# Minibinder variants against flagellar hook protein FlgE

The target was flagellar hook protein FlgE.

Target sequence: MISSVLQSGVQGVKQNLQGMEKAATEIAKVGQPVEESGELRTVDDAVESIVDLKLYENGVKASAKVIKTADETLGTLLDIKA

Starting binder sequence: YEEAVASIMRRAERIGERVRGSPMEPVYEQVFRIAREIASVRAVSREHRRLILFILRTLLSAMETFAEVAEDS

Folding the sequences together gives this model.
């Protein structure tokens, strides 16, 4: 229902933000030693995280727009049923 | 480089005023905290600087979206 859509949008934003944080942190580690091996991280190690960051950004934007659309749709759906 | 980082962070700070008091404020704060942490990372190469800027621009874009949603209330 509309309330479920709003909850899904908020949950989607939170989940995508967690993914963004992880991906951003991994990318920021480029050039820092890996504590377990001491070997420096490279750009190649970050490629997956770079893709992930962009995917999570898109998910956050889409989820925020779902929240906006659900708010507008709630009013419209109530009018239709009335 | 440092100028670009500072510019992004100033824009991110201004977004805080746009989301204040809205349901988007907590998510904005989480993203802003991440951005501050990333901005504090010392870049070790030209490639590292490009990646940090990419991250910061991406986070800023997300915060701008939160503000747009908050303003539509």
């Amino acid at each position: 229902m509309i309330s479920s859509v709003l909850q899904s949008g908020v949950q989607g934003v939170k989940q995508n933000l967690q993914g963004m944080e992880k991906a951003a942190t991994e990318i920021a580690k480029v050039g820092q030693p890996v504590e377990e091996s001491g070997e420096l991280r490279t750009v190649d190690d970050a490629v997956e995280s770079i893709v992930d960051l962009k995917l999570y950004e898109n998910g956050v934007k889409a989820s925020a727009k779902v929240i906006k659309t659900a708010d507008e749709t709630l009013g419209t759906l109530l009018d239709i049923k009335a | 480089y440092e100028e670009a980082v500072a510019s992004i962070m100033r824009r991110a700070e201004r977004i805080g005023e746009r989301v204040r008091g809205s349901p988007m404020e907590p998510v904005y704060e989480q993203v802003f905290r991440i951005a501050r942490e990333i901005a504090s990372v010392r870049a070790v190469s030209r490639e590292h600087r490009r990646l940090i800027l990419f991250i910061l621009r991406t986070l800023l874009s997300a915060m701008e979206t939160f503000a747009e949603v908050a303003e539509d209330s």

All structures and outcomes here were computed by a predictive model, and none was verified by experiment.

## The face along the target's Val13 to Thr25

Trial 1 made two edits to the starting binder, V27L and L59F. Val27, in helix 2, rested against the target's Leu17, and Leu59, in helix 3, only grazed the target's Met20. Grafting the pair onto the binder left its predicted grip about the same, and the start remained the working design. Leu27 spread over the target's Val13, Lys14 and Leu17, and Phe59 covered its Met20 and Ala24. The wider contact brought no evident net benefit.

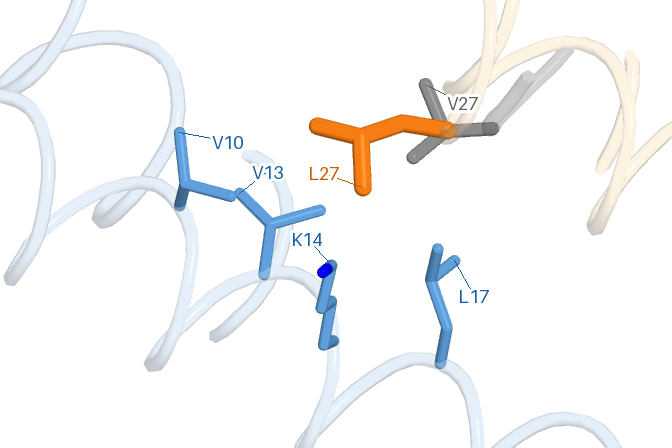
V27L is shown with the old side chain in gray, the new one in orange, and the target's Val10, Val13, Lys14 and Leu17 in blue. Each close-up shows one of several predicted models, with close polar atoms joined by dashes; the description keeps to bonds found in a majority of the models.

Trial 2 tested I34Y in helix 2, where isoleucine lay against the target's Glu21. According to the model, the edit likely had little effect on binding, and it was set aside. Tyrosine reached the target's Ala24 and hydrogen-bonded to Thr25 and the backbone at Glu21 and Thr25. Such bonds may only have repaid the cost of taking polar groups out of water.

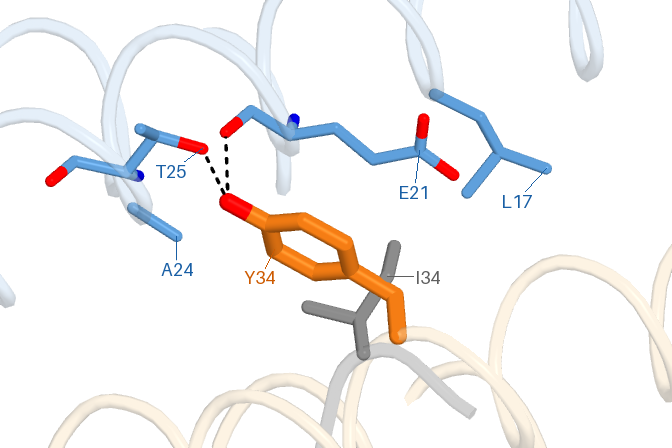
I34Y is shown beside the target's Leu17, Glu21, Ala24 and Thr25.

## The loop before helix 2 and the neighboring helices

Trial 3 combined P23R and A62V. The loop residue Pro23 had no lasting target contact, and Ala62, in helix 3, brushed the target's Met20 and Val60. The prediction classed the variant as affinity-enhancing, and it became the working design. Arg23 lay against the target's Leu6 and formed a salt bridge with Asp71, while Val62 settled against the target's Met20. The binder's Met24 also gained contact with the target's Ile67. Charge pairing and better hydrophobic filling were both plausible causes, and this trial did not separate them.

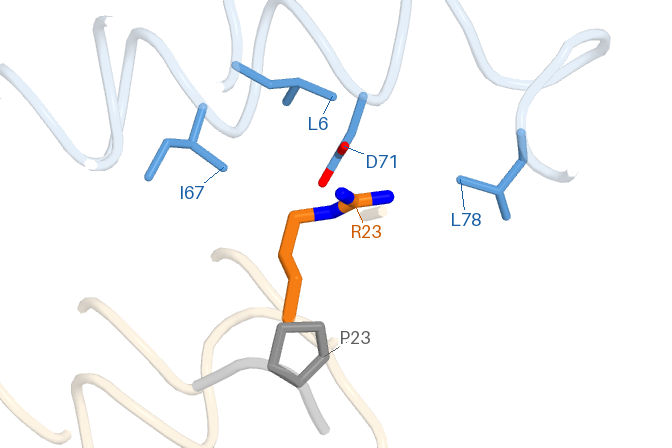
P23R is shown with the target's Leu6, Ile67, Asp71 and Leu78.

Trial 4 paired R23D with T65W. Arg23 had engaged the target's Leu6 and Asp71, and Thr65, in helix 3, its Lys61. The variant was predicted to bind worse and was dropped. Asp23 found no stable partner, and Met24 lost the target's Ile67. Trp65 contacted the target's Lys61, Ala64 and Lys65 and hydrogen-bonded to the Lys61 backbone. Putting an acid near the target's Asp71 probably hurt, although the tryptophan could have contributed.

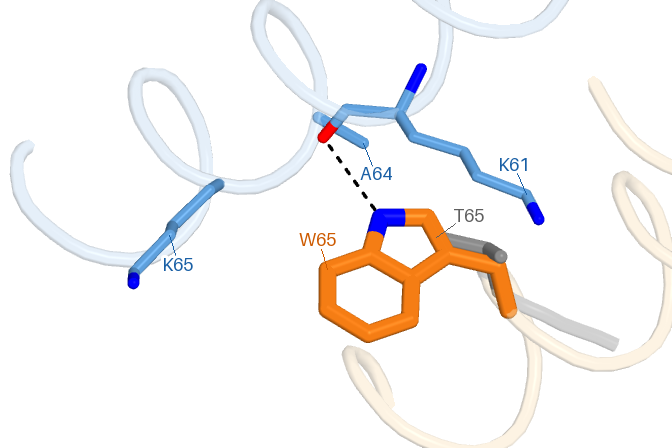
T65W is shown with the target's Lys61, Ala64 and Lys65.

Trial 5 made V27E, replacing a valine that now touched the target's Val13. With glutamate introduced, modelled affinity held roughly steady, and the edit was not kept. Glu27 contacted the target's Val13 and Leu17, suggesting that its methylene groups could stand in for a small hydrophobic side chain.

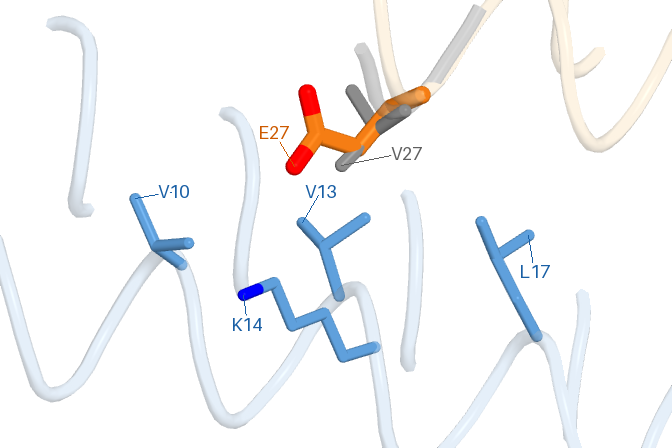
V27E is shown near the target's Val10, Val13, Lys14 and Leu17.

Trial 6 tried R23Y alone, replacing the arginine that met the target's Leu6 and Asp71. Adding it to the working design left the computed grip essentially unchanged, so arginine stayed. Tyrosine only skimmed those target residues, and the contacts did not explain why losing the salt bridge cost so little.

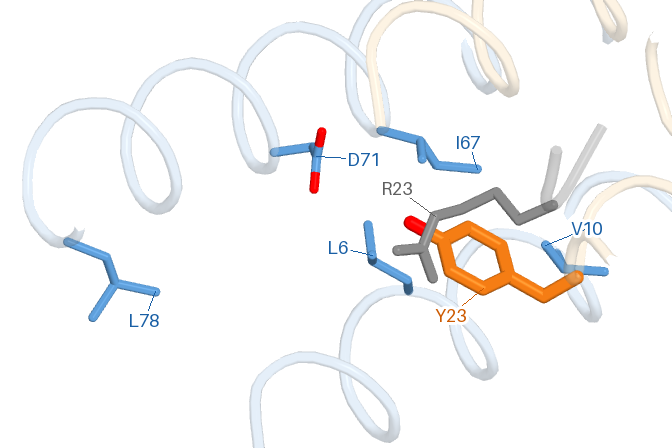
R23Y is shown with the target's Leu6, Val10, Ile67, Asp71 and Leu78.

## Helix 3 and the loop facing the target's Asp71

Trial 7 introduced I55V and D72S in helix 3. Ile55 had sat against the target's Ala24 and Ile27, and Asp72 had formed a salt bridge with its Lys68. By the model's account, the pair likely enhanced binding, and both edits were carried forward. Val55 kept the old contacts and added the target's Leu53, while Ser72 still touched Lys68 without the charge pairing. A hydrogen bond from the binder's His48 shifted along the target backbone from Ala28 to Ile27. The smaller side chains may have let the helix seat better, but neither could be credited alone.

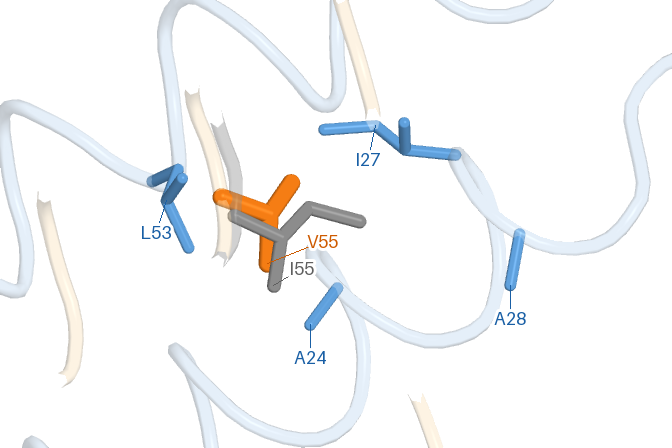
I55V is shown among the target's Ala24, Ile27, Ala28 and Leu53.

Trial 8 repeated R23Y in the new working design, where Arg23 still engaged the target's Leu6 and Asp71. Its predicted classification was affinity-reducing, and it was rejected. Tyr23 lay against the target's Leu6, Ile67 and Asp71 but could not form a salt bridge. Taken with trial 6, this suggested that arginine's advantage depended on the rest of the interface.

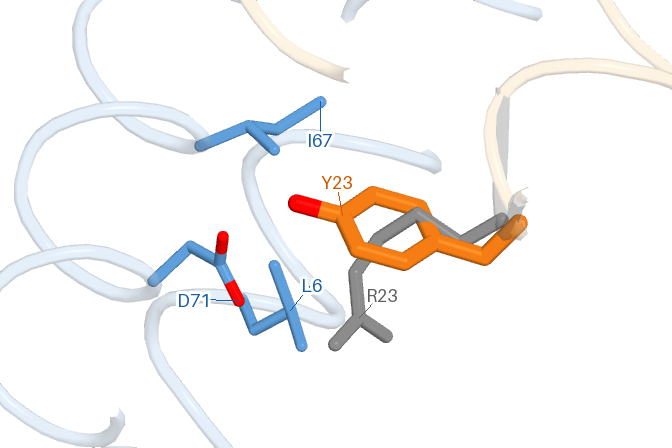
R23Y is shown beside the target's Leu6, Ile67 and Asp71.

Trial 9 placed S61E and T65E in helix 3. Ser61 had hydrogen-bonded to the target's Lys61, and Thr65 had leaned on the same lysine. The variant showed no real gain or loss in predicted binding and was not adopted. Glu61 formed a salt bridge with that lysine but also approached the target's Glu57, and Glu65 made only glancing contact. Attraction and repulsion may have cancelled on this patch of mixed charge.

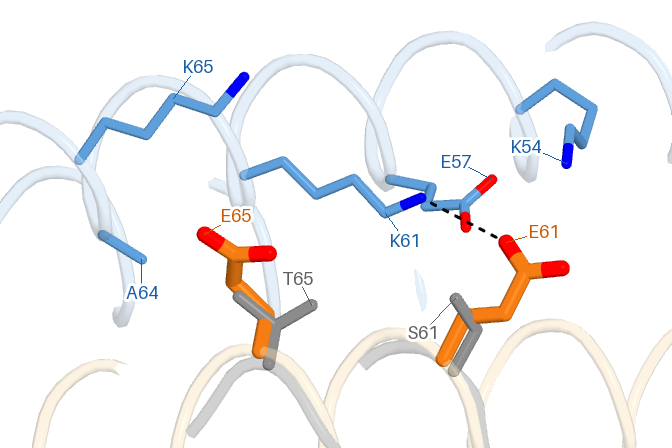
S61E and T65E are shown with the target's Lys54, Glu57, Lys61, Ala64 and Lys65.

## Along helix 2

Trial 10 combined R23N with I38L. Arg23 had held the target's Leu6 and Asp71, and Ile38 had touched its Ala24. With both edits in place, computed affinity fell, and neither was kept. Asn23 made no persistent contact, Leu38 moved to the target's Ala28, and the binder's Met24, Val27 and Val55 lost the target's Ile67, Lys14 and Ala24, respectively. Asparagine was probably a poor substitute, being short and neutral, though leucine's different branching might also have disturbed the fit.

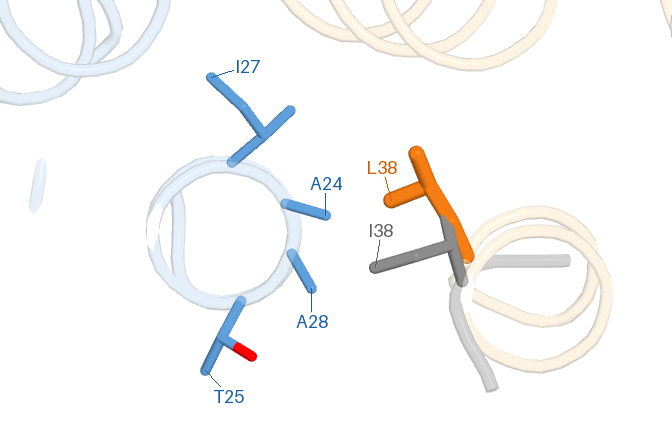
I38L is shown with the target's Ala24, Thr25, Ile27 and Ala28.

Trial 11 made V31A, where valine contacted the target's Leu17. Grafting it onto the working design improved the predicted grip, and it was retained. Alanine still reached Leu17, the binder's Arg33 gained a salt bridge with the target's Glu21, and Leu59 closed onto the target's Met20. Trimming the side chain perhaps allowed the surrounding surfaces to draw together.

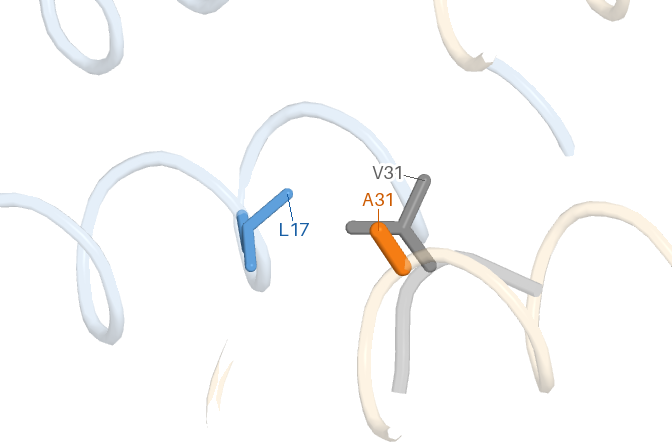
V31A is shown next to the target's Leu17.

Trial 12 tested M24W at the start of helix 2, where methionine rested on the target's Ile67. The model indicated that the edit likely diminished binding, so methionine stayed. Trp24 touched the target's Ala64 as well as Ile67, but among other shifts, Ala31 lost the target's Leu17 and Leu59 lost its Met20. The rigid ring may have propped part of the interface open.

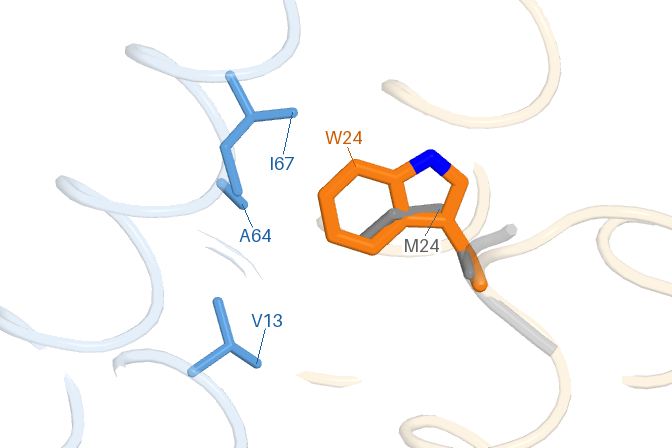
M24W is shown with the target's Val13, Ala64 and Ile67.

## The patch around the target's Ile27 and the polar contacts

Trial 13 combined F54L with the reversion V55I. Phe54 had covered the target's Ile50, Leu53 and Lys54, and Val55 its Ala24, Ile27 and Leu53. The pair was computed to be affinity-reducing and was discarded. Leu54 scarcely reached the target's Ile50, and neither new residue contacted Leu53. Poorer coverage of this hydrophobic patch was the likely cause, with each edit's share unresolved.

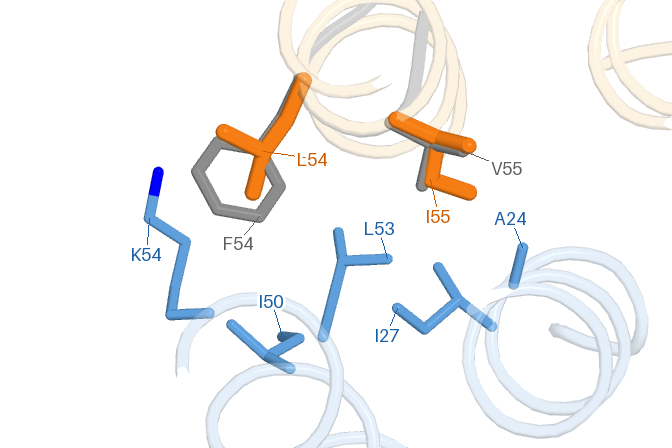
F54L and V55I are shown with the target's Ala24, Ile27, Ile50, Leu53 and Lys54.

Trial 14 made two loop edits, R23N and V41F. Arg23 had contacted the target's Leu6 and Asp71, and Val41 its Ala28. This variant was expected to bind worse and was dropped. Asn23 merely grazed the target's Val10, and Phe41 found no partner beyond Ala28. The missing salt bridge seemed the simpler explanation, but a penalty from phenylalanine could not be excluded.

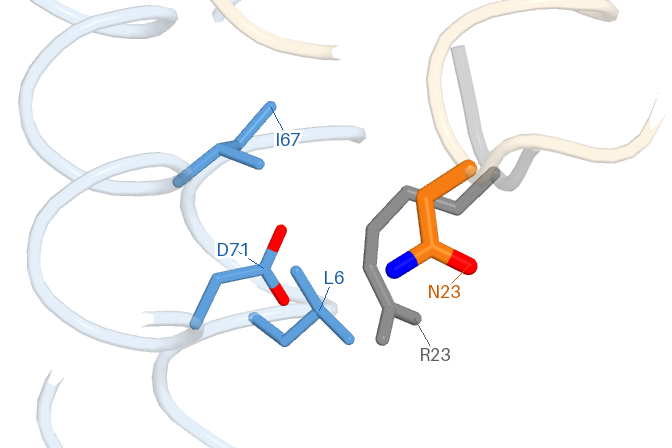
R23N is shown with the target's Leu6, Ile67 and Asp71.

Trial 15 tested R33H in helix 2, where arginine formed a salt bridge with the target's Glu21. With histidine introduced, predicted affinity stayed about level, and the working design was unchanged. His33 had no consistent target contact, which suggested that this bridge added little and was unlikely to explain the benefit of V31A.

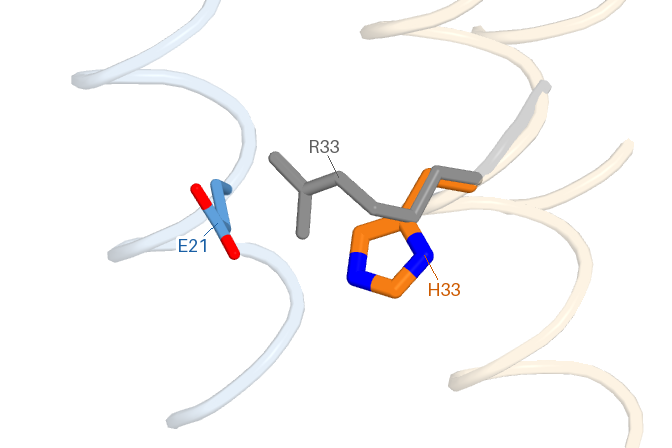
R33H is shown with the target's Glu21.

Trial 16 paired R23N with H48W. Arg23 had engaged the target's Leu6 and Asp71, while His48, in helix 3, had touched the target's Val30 and hydrogen-bonded to its backbone at Ile27 and Ala28. Together the edits greatly loosened the predicted grip and were rejected. Asn23 had no stable contact, and Trp48 met the target's Val30, Gly31 and Ala46 without the backbone bonds. The binder's Glu47, Leu59 and Val69 also lost contacts. The decline exceeded those of the other R23N variants, suggesting an important role for histidine, though H48W was never tested alone.

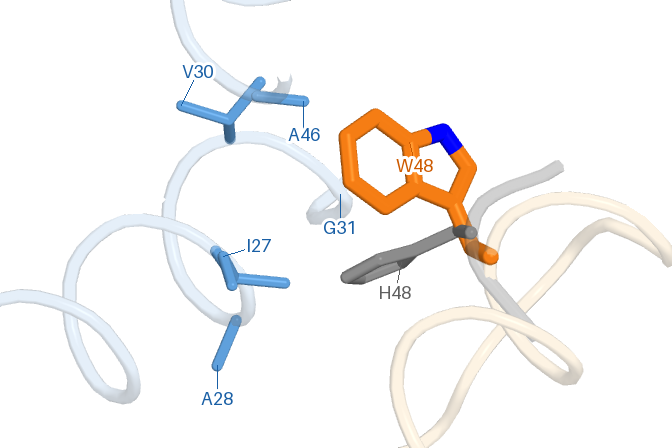
H48W is shown with the target's Ile27, Ala28, Val30, Gly31 and Ala46.

## The interface as a whole

The best design came from trial 11 and carried P23R, V31A, I55V, A62V and D72S. Its predicted binding was far better than that of the start, and its interface was modelled with confidence.

Final binder sequence: YEEAVASIMRRAERIGERVRGSRMEPVYEQAFRIAREIASVRAVSREHRRLILFVLRTLLSVMETFAEVAESS

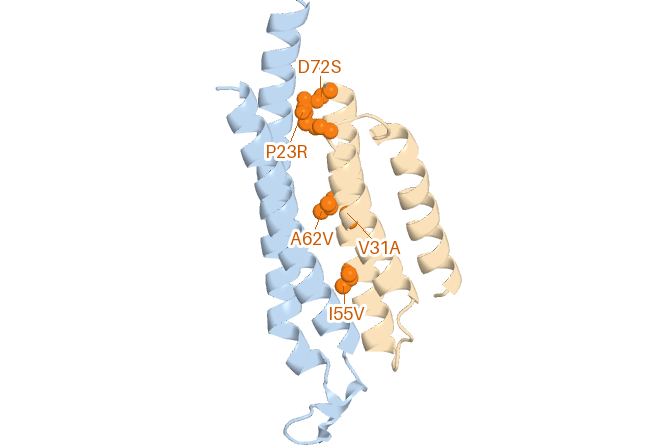
The final complex is shown with the target in pale blue, the binder in pale orange, and side chains that differ from the start as orange spheres.

The predictions favored a closely fitted hydrophobic face. The binder's Leu51, Phe54 and Val55 covered the target's Ile27, Ile50 and Leu53, while Val62 and Phe66 covered its Val13, Leu17, Met20 and Val60. A small side chain was preferred at binder position 31, and flexible methionine over tryptophan at 24. Paired edits supported, less directly, an aromatic ring at 54, valine at 55 and 62, and serine at 72.

Among polar contacts, the predictions favored a long, positive side chain at binder position 23 to reach the target's Asp71, and probably histidine at 48 to bond with the target backbone. Binder positions 27, 33 and 34 tolerated the substitutions tried. The changes to avoid were tryptophan at 24 and, on the evidence of paired edits, short polar or acidic residues at 23 and tryptophan at 48. Added bulk or an extra polar bond was no guarantee of better predicted binding.